# Nanobody design against antibiotic biosynthesis monooxygenase

Target, antibiotic biosynthesis monooxygenase (possibly a single domain): MTTPLTLIATLVAKAGFEVELEQTLQGLQGPSRSEADCIQYDFHRDAEQARTFHMIEQWRDEAALTAHEATPHFQTALPFIERAAEKLTITKMYRIS

Starting nanobody, numbered sequentially along the chain: EVQLVESGGGLVQPGGSLRLSCTASGMISSIHVMGWYRQAPGNQRELAATITSGGVTAYADSVKGRFTISRDKNTVYLQMNSLKPEDTAVYYCHLFSLKTGGDASAYWGQGTQVTVSS

Predicted complex (target, then binder):
């Protein structure tokens, strides 16, 4: 597969955990961007929905995403995400044009 | 569908030990967090201990040094030492399963009572 993989992770914080979730996700940005096969890793808050955040990601391929999920920074973030998020949806896509 | 089967609760004297186990059956994601939350009467459910699919542990401050979480495949164990009356609660096994495409899923066990009393 020569087309990079695009991924949007959408997370909704539990009430009272907005700051914790935001800090956890913001903390992933630097280490993730430093991975060799990371093309994009950008943290967003939703423009309309309170407590909703988005991570917009691009990876060279599926193997790159799998490697990202095994990194210490991702694994260390997991318990905080589990505690702070009430919903997490991952949408994977390939750019057509 | 994932099912969580817990065991190991009971009545113990202060200073005693108990070992909880929880087995996840069914298909679970390679990326997940398993462990226990606990709820004492009149309180909110709170984290006790969790372990990720990659082996990273997290503990509540109130249990650090006394509780140890470990795993063997889809079974996690919580060794609870130096138990105090304050540890009395229903302990719920919890699984947070992350899929690469779709919604993450949370699962809870039925709970097991731990009572620390003389």
């Amino acid at each position: 597969m020569t087309t990079p993989l695009t991924l949007i992770a959408t997370l909704v914080a539990k009430a009272g955990f907005e700051v914790e979730l935001e800090q956890t996700l913001q903390g992933l940005q630097g280490p993730s961007r430093s991975e060799a096969d990371c093309i994009q890793y950008d943290f967003h808050r939703d423009a309309e929905q309170a407590r909703t955040f988005h991570m917009i990601e691009q990876w060279r391929d599926e193997a790159a995403l799998t490697a990202h999920e095994a990194t210490p920074h991702f694994q260390t973030a997991l318990p905080f995400i589990e505690r702070a998020a009430e919903k997490l949806t991952i949408t994977k896509m390939y750019r057509i044009s | 569908e994932v099912q969580l089967v817990e065991s190991g609760g009971g009545l113990v004297q202060p200073g005693g030990s108990l070992r909880l186990s929880c087995t996840a059956s069914g298909m679970i994601s390679s990326i997940h967090v398993m462990g226990w939350y606990r709820q004492a009467p009149g309180n909110q459910r709170e984290l006790a201990a969790t372990i990720t699919s990659g082996g990273v542990t997290a503990y509540a401050d109130s249990v650090k040094g006394r509780f140890t979480i470990s795993r063997d495949k889809n079974t996690v164990y919580l060794q609870m030492n130096s138990l105090k009356p304050e540890d009395t609660a229903v302990y719920y096994c919890h699984l947070f399963s992350l899929k690469t495409g779709g919604d993450a899923s949370a699962y809870w066990g039925q709970g097991t009572q731990v009572t620390v009393s003389s």

All structures here are predicted, and each outcome comes from comparing modelled interfaces, with nothing measured.

## 1. S53N

S53N, in CDR2, is favored by the calculation over the starting design. The binder's Ser53 only grazes Gln75 on a target helix, whereas Asn53 hydrogen bonds to it. The longer side chain, with an amide that can both donate and accept, probably reaches a partner that serine cannot. In CDR3, Thr100 also gains contact with the target's Ile90. This candidate becomes the incumbent, the design that the next edit builds on and is compared with.

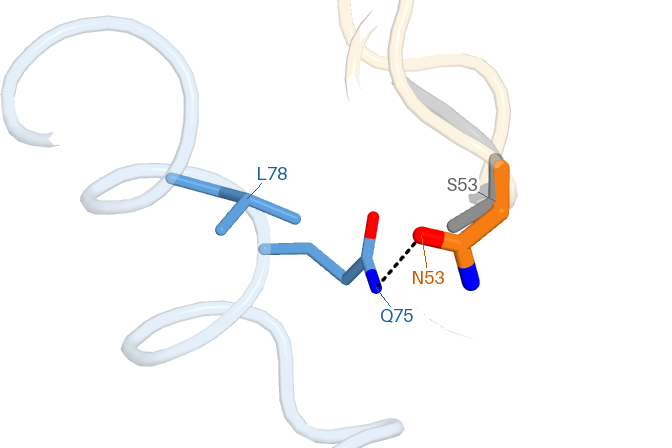
S53N beside target Gln75 and Leu78, with the old side chain in gray, the new one in orange and target residues in blue. These views use one predicted model apiece and draw its polar contacts as dashes; a bond that most other predictions lack is treated as absent in the text.

## 2. V33H and D103I

The calculation strongly disfavors V33H with D103I. In the incumbent, Val33 of CDR1 rests against the target's Leu78 and Glu82, and Asp103 of CDR3 hydrogen bonds to Thr89 on a target strand. The candidate has no reliably predicted binding mode. Histidine is larger and more polar than valine, and isoleucine has no side-chain group for hydrogen bonding, so either could be responsible. Both edits are dropped.

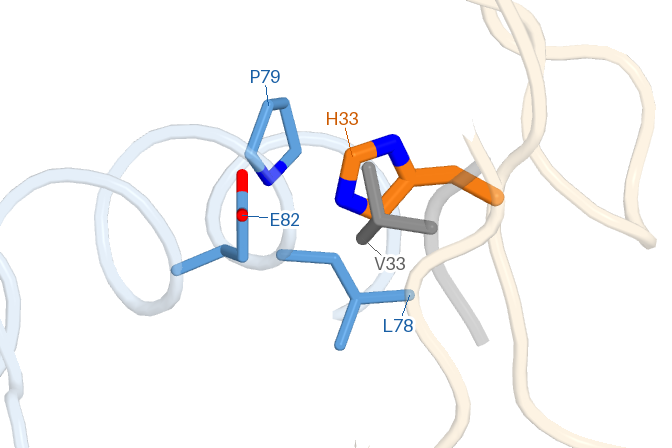
V33H with target Leu78, Pro79 and Glu82.

## 3. T50F

T50F, in CDR2, is heavily disfavored. The binder's Thr50 makes only marginal contact with the target's Pro79, and Phe50 does pack against it. However, the binder's Val33 and framework Tyr37 both stop packing on the target's Glu82. An aromatic ring is usually a good partner for proline, but here it may wedge the neighboring surfaces apart. Thr50 stays.

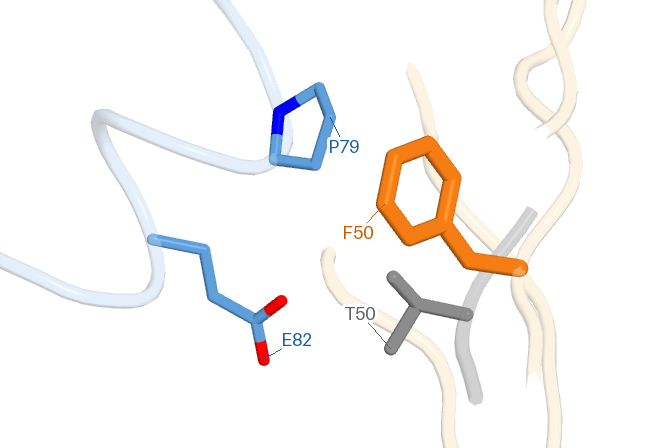
T50F with target Pro79 and Glu82.

## 4. V33R

On its own, V33R is strongly disfavored by the calculation. The binder's Val33 touches the target's Leu78 and Glu82, so an arginine might seem well placed for a salt bridge to the glutamate. Yet the model cannot place this candidate with confidence. A long, charged side chain probably fits poorly where a compact nonpolar one lay against the helix. The incumbent stands.

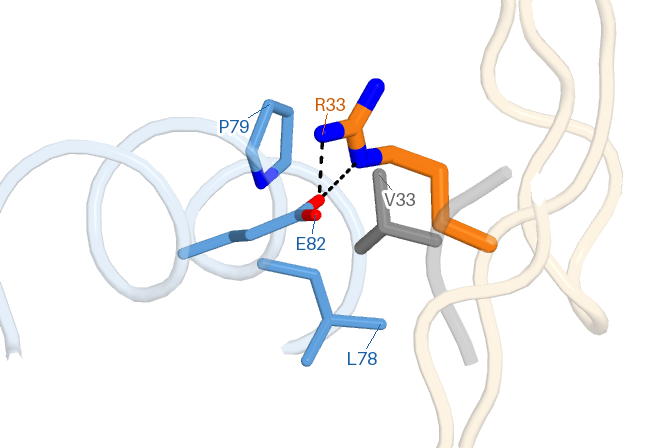
V33R with target Leu78, Pro79 and Glu82.

## 5. G54K and G102A

The pair G54K and G102A is disfavored. Both binder glycines work through their main chains: Gly54 in CDR2 hydrogen bonds to the target's Gln75, and Gly102 in CDR3 to the backbone of the target's Ile90. Lys54 packs on the target's Ala70 and Gln75 without that bond, while Ala102 merely brushes the strand from Leu88 to Ile90. The binder's Leu98 also loses Ile90.

Glycine permits backbone shapes that other residues resist, which may matter at either site. Neither edit is kept.

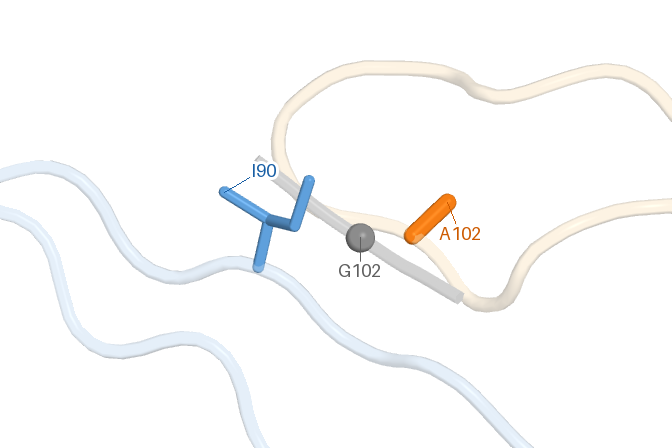
G102A with target Ile90.

## 6. T52N and G54L

T52N with G54L is disfavored by a wide margin. In the incumbent's CDR2, Thr52 hydrogen bonds to the target's Gln75 and packs on Leu78 and Pro79, while the binder's Gly54 adds its backbone bond to Gln75. No dependable complex is predicted after the edits. Both enlarge a loop lying close to the helix, so crowding is plausible, though their effects cannot be separated. The candidate is discarded.

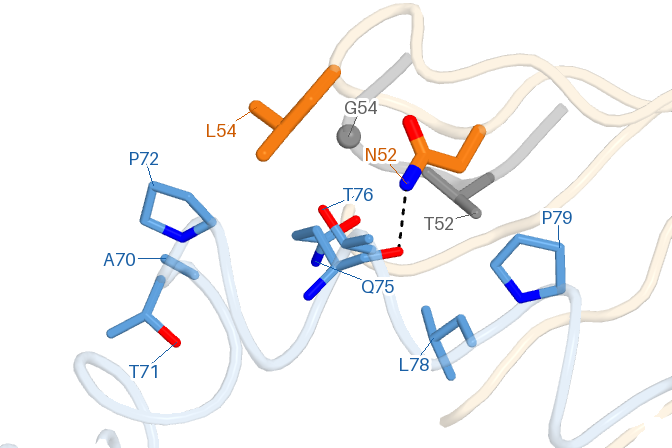
T52N and G54L with target Ala70, Thr71, Pro72, Gln75, Thr76, Leu78 and Pro79.

## 7. T52Q and D103F

The calculation also strongly disfavors T52Q with D103F, and the candidate's placement is too uncertain to read contacts from. Glutamine remains polar but is longer than the binder's Thr52, which fits against the target's Gln75, Leu78 and Pro79. Phenylalanine cannot supply the side-chain hydrogen bond that the binder's Asp103 makes to the target's Thr89. Either edit could account for the result, and neither is carried forward.

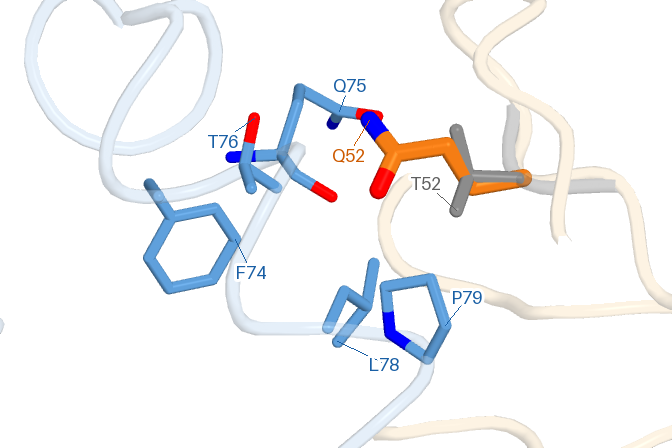
T52Q, with the variant laid onto the earlier design's pose, beside target Phe74, Gln75, Thr76, Leu78 and Pro79.

## 8. V33I and G102A

V33I combined with G102A is sharply disfavored. The binder's Ile33 keeps valine's contacts with the target's Leu78 and Glu82 and adds Pro79, and the binder's Asp103 gains the target's Lys87. Against that, the binder's Tyr37 stops packing on Glu82, and Ala102 again lacks glycine's backbone bond to the target's Ile90.

The added packing apparently does not repay the losses, although the cost cannot be assigned to one edit. Val33 and Gly102 remain.

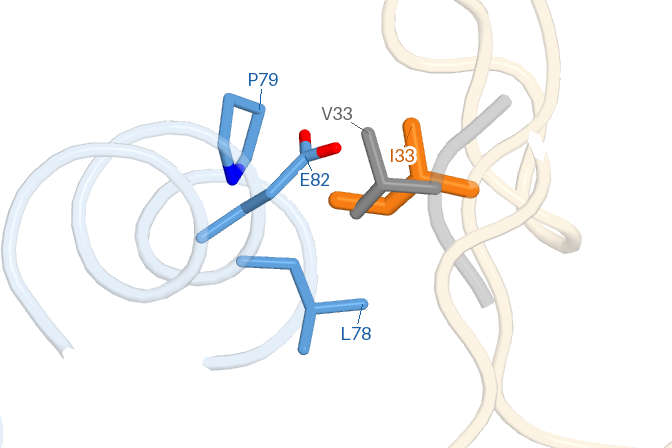
V33I with target Leu78, Pro79 and Glu82.

## 9. T52N and V56I

T52N with V56I, both in CDR2, is strongly disfavored. The binder's Thr52 hydrogen bonds to the target's Gln75, and its Val56 packs against the same residue. With asparagine and isoleucine in their places, the model finds no convincing arrangement of the chains. Both candidates carrying T52N have ended this way, which casts suspicion on it, but each had a second edit. The incumbent is unchanged.

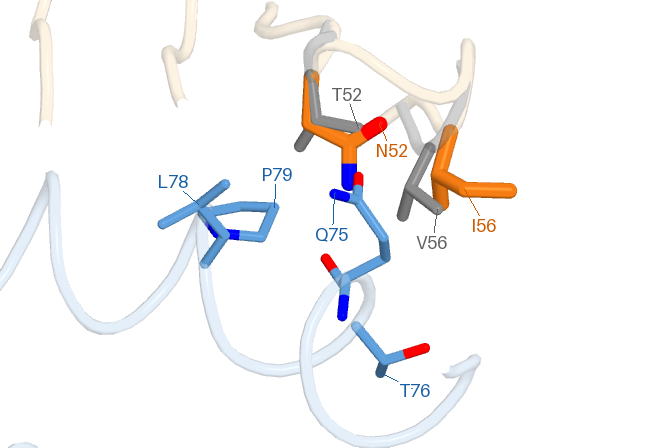
T52N and V56I, with the variant laid onto the earlier design's pose, beside target Gln75, Thr76, Leu78 and Pro79.

## 10. V56A and A58L

V56A with A58L is favored by the calculation. The binder's Ala56 still packs on the target's Gln75 despite being smaller. Where the binder's Ala58 hardly reaches the target's Pro79, Leu58 lies against Pro79, Phe80 and Arg83. Leucine suits a patch formed by two nonpolar rings and, presumably, the hydrocarbon stem of arginine.

Elsewhere, the binder's framework Leu47 gains the target's Arg83, and its Phe96 gains Leu88. The binder's Ile31 loses Leu78, its Thr100 loses Ile90, and its Gly101 gives up a backbone bond to Ile90. The broader packing at 58 is a plausible explanation, but neither edit is tested alone. Both enter the new incumbent.

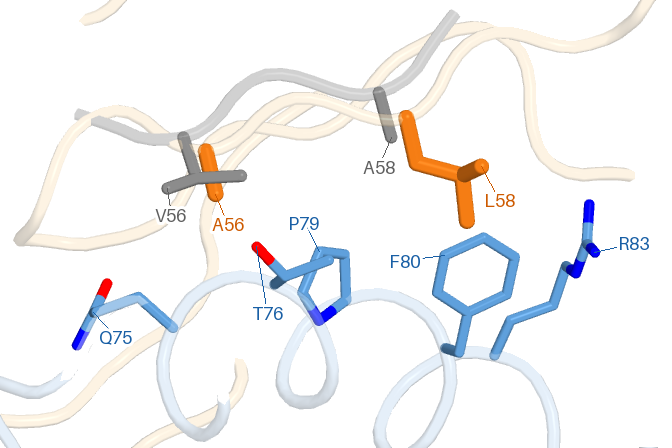
A58L and V56A with target Gln75, Thr76, Pro79, Phe80 and Arg83.

## 11. I31V and T52S

The calculation favors I31V with T52S. Each edit shortens a binder side chain by one carbon and preserves its contacts. Val31 in CDR1 still packs on the target's Glu69 and Phe74, and Ser52 retains the hydrogen bond to Gln75 and the packing on Leu78 and Pro79. The binder's Val33 now reaches Pro79 too.

The contacts change too little to explain the result fully, though smaller side chains may let the loops settle more comfortably on the helix. This candidate becomes the incumbent.

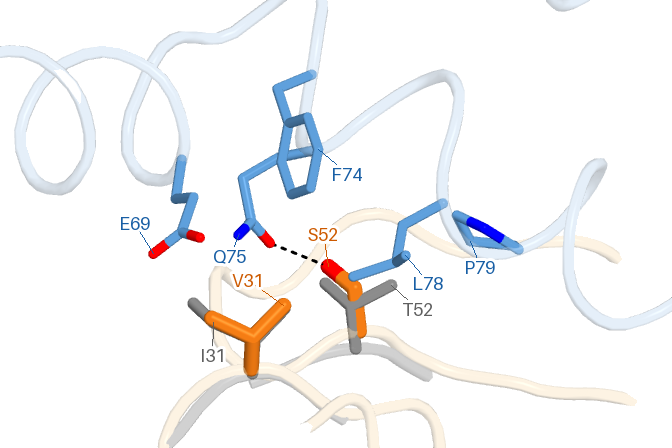
T52S and I31V with target Glu69, Phe74, Gln75, Leu78 and Pro79.

## 12. S52T and D103N

S52T with D103N is disfavored. The binder's Thr52 makes the same contacts as serine, and its Asn103 still hydrogen bonds to the target's Thr89. The binder's Ala104 gains packing on the target's Leu88, but Asn53 loses its bond to the target's Gln75. The restored methyl group may nudge CDR2, or the missing charge at 103 may matter. This pair cannot distinguish the two, and both edits are dropped.

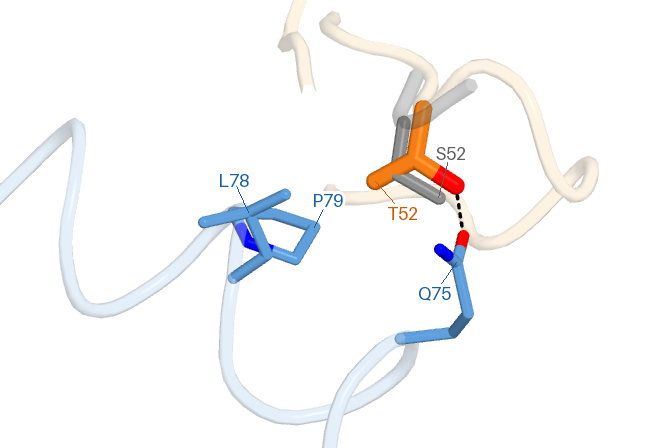
S52T with target Gln75, Leu78 and Pro79.

## 13. V33L

The single edit V33L is disfavored by the calculation. Leu33 touches the same target residues as valine, namely Leu78, Pro79 and Glu82, so the differences lie with its neighbors. The binder's Tyr37, Leu47 and Ser52 lose packing on the target's Glu82, Arg83 and Leu78 respectively, while its Val31 gains Leu78 and its Ala104 gains Leu88.

Leucine is as nonpolar as valine, which points to size or shape as the problem. That reading also fits the histidine, arginine and isoleucine candidates. Val33 is retained.

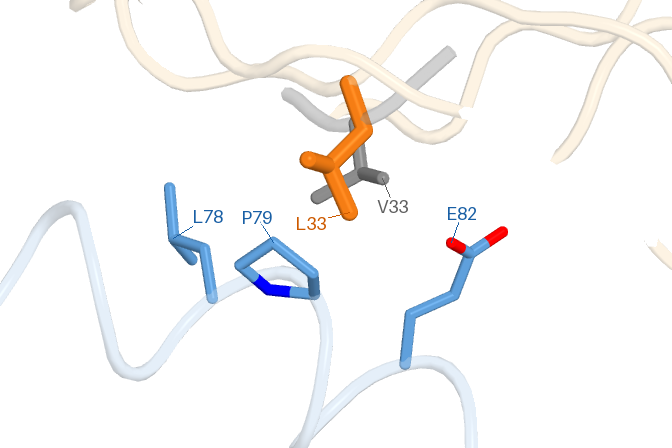
V33L with target Leu78, Pro79 and Glu82.

## 14. L98F

L98F, in CDR3, is neither favored nor disfavored to any clear degree. The binder's Leu98 packs on the target's strand residues Leu88 and Ile90. Phe98 keeps Leu88 and exchanges Ile90 for Leu78 and Ile81, and the binder's Val31 also picks up Leu78. This nonpolar area between helix and strand seems to accept either side chain, with one set of contacts offsetting the other. The incumbent keeps Leu98.

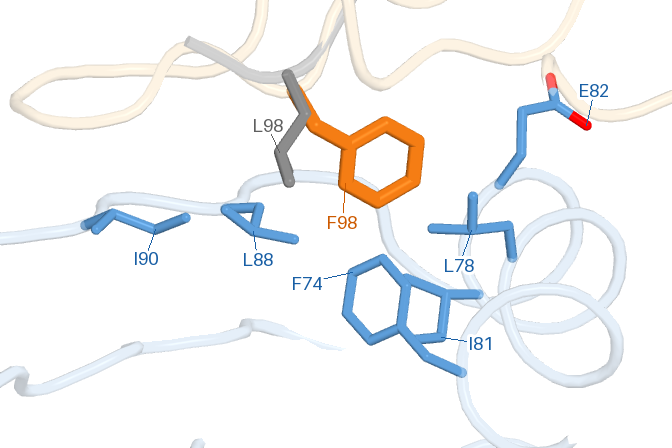
L98F with target Phe74, Leu78, Ile81, Glu82, Leu88 and Ile90.

## 15. L58Y and G102Y

The calculation heavily disfavors L58Y with G102Y. The binder's Tyr58 keeps leucine's packing on the target's Phe80 and Arg83 and adds a hydrogen bond to Arg83, but leaves Pro79. Its Tyr102 only skims the target strand, without the backbone bond to Ile90. The binder's His94 also stops packing on the target's Glu82, although its Val31 gains Leu78 and its Ala104 gains Leu88.

Every replacement of Gly102 has removed the same bond, which makes it a suspect, though Tyr58 may contribute. Neither edit is adopted.

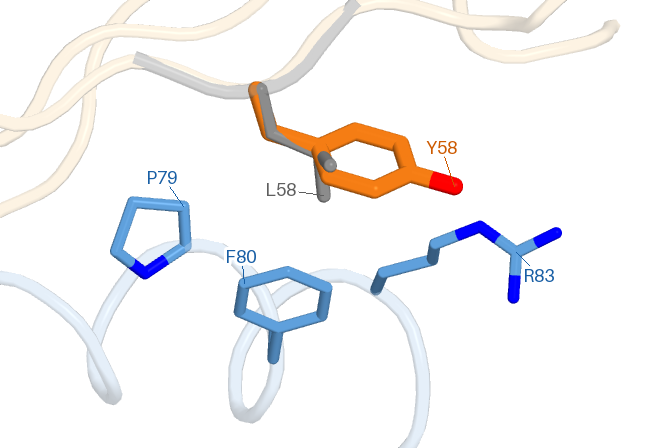
L58Y with target Pro79, Phe80 and Arg83.

## 16. S52Y and A56N

S52Y with A56N is strongly disfavored and yields no trustworthy model of the complex. The binder's Ser52 fits against the target's Gln75, Leu78 and Pro79, with the binder's Ala56 also resting on Gln75. Tyrosine keeps a hydroxyl but holds it at the far end of a large ring, and asparagine adds further bulk nearby. Crowding around Gln75 is a reasonable guess. The incumbent stays.

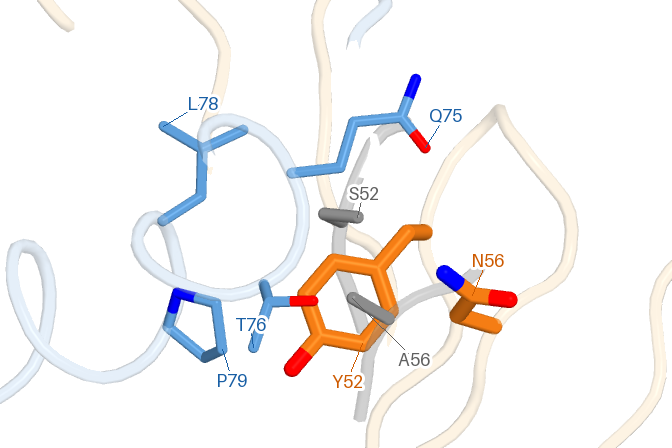
S52Y and A56N with target Gln75, Thr76, Leu78 and Pro79.

## 17. S52N

S52N alone is disfavored by a large margin. Unlike serine, the binder's Asn52 hydrogen bonds to the backbone of the target's Gln75, and it keeps Pro79 but loses Leu78. The binder's Asn53 and Gly54 both lose their bonds to Gln75, and its Leu98 shifts from the target's Leu88 to Phe74.

With the edit isolated, it appears that even a modestly larger polar side chain disturbs the whole CDR2 arrangement around Gln75. Ser52 is kept.

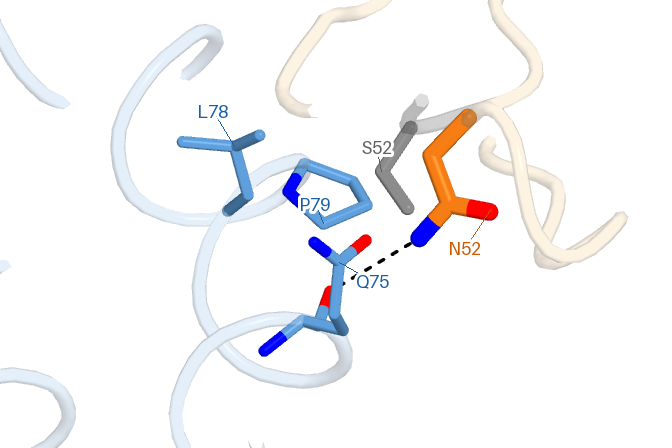
S52N with target Gln75, Leu78 and Pro79.

## 18. S52Y and G101W

The calculation strongly disfavors S52Y with G101W, and again cannot position the binder reliably. Tyrosine replaces the small binder serine that meets the target's Gln75, Leu78 and Pro79. Tryptophan replaces a CDR3 glycine that lies only lightly against the target's Ile90 and Lys92. The other results at 52 make tyrosine a likely cause, but tryptophan could also distort CDR3. Both edits are dropped.

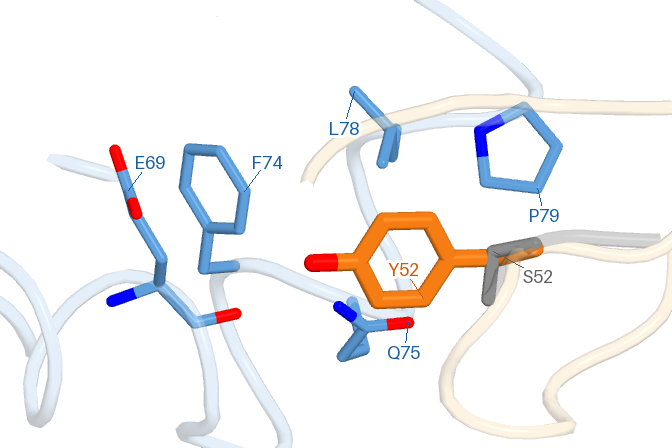
S52Y, with the variant laid onto the earlier design's pose, beside target Glu69, Phe74, Gln75, Leu78 and Pro79.

## The final design

The best design overall is candidate 11, carrying I31V, T52S, S53N, V56A and A58L. The calculation strongly favors it over the starting design and predicts its interface with confidence.

Final sequence: EVQLVESGGGLVQPGGSLRLSCTASGMISSVHVMGWYRQAPGNQRELAATISNGGATLYADSVKGRFTISRDKNTVYLQMNSLKPEDTAVYYCHLFSLKTGGDASAYWGQGTQVTVSS

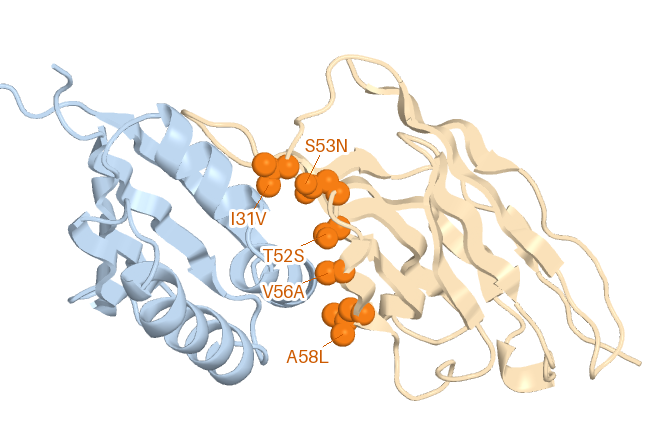
The whole final complex, with the target in pale blue, the binder in pale orange and the side chains that differ from the start as orange spheres.

## What the predictions favor against this target

Around the target's Gln75, the predictions favor a compact CDR2. The binder's Ser52 and Asn53 supply hydrogen bonds, Gly54 bonds through its backbone, and Ala56 packs alongside. Position 52 appears to need a small hydroxyl side chain, since every candidate placing asparagine, glutamine or tyrosine there is strongly disfavored.

Along the target's helical surface, nonpolar side chains of matching size do best. The binder's Val31 meets Glu69 and Phe74, Val33 covers Leu78, Pro79 and Glu82, and Leu58 spans Pro79, Phe80 and Arg83, with Leu47 also on Arg83. The target's Glu82 takes hydrogen bonds from the binder's Tyr37 and His94 and packing from Phe96. These positions are never edited, but packing on Glu82 is lost in several disfavored candidates.

At the target's strand, the favored CDR3 pairs backbones through Gly102 with Ile90 and Ala104 with Leu88, while Asp103 bonds to Thr89 and Thr100 rests on Lys92. Leucine and phenylalanine serve about equally at binder position 98. All candidates that change Gly102 or Asp103 are disfavored, though each carries another edit.

The predictions argue against extra bulk at binder positions 33, 50 and 52 and, less directly, against replacing Gly54 or Gly102. They tend to favor new contacts that leave the hydrogen bonds to the target's Gln75 and the packing on its Glu82 intact.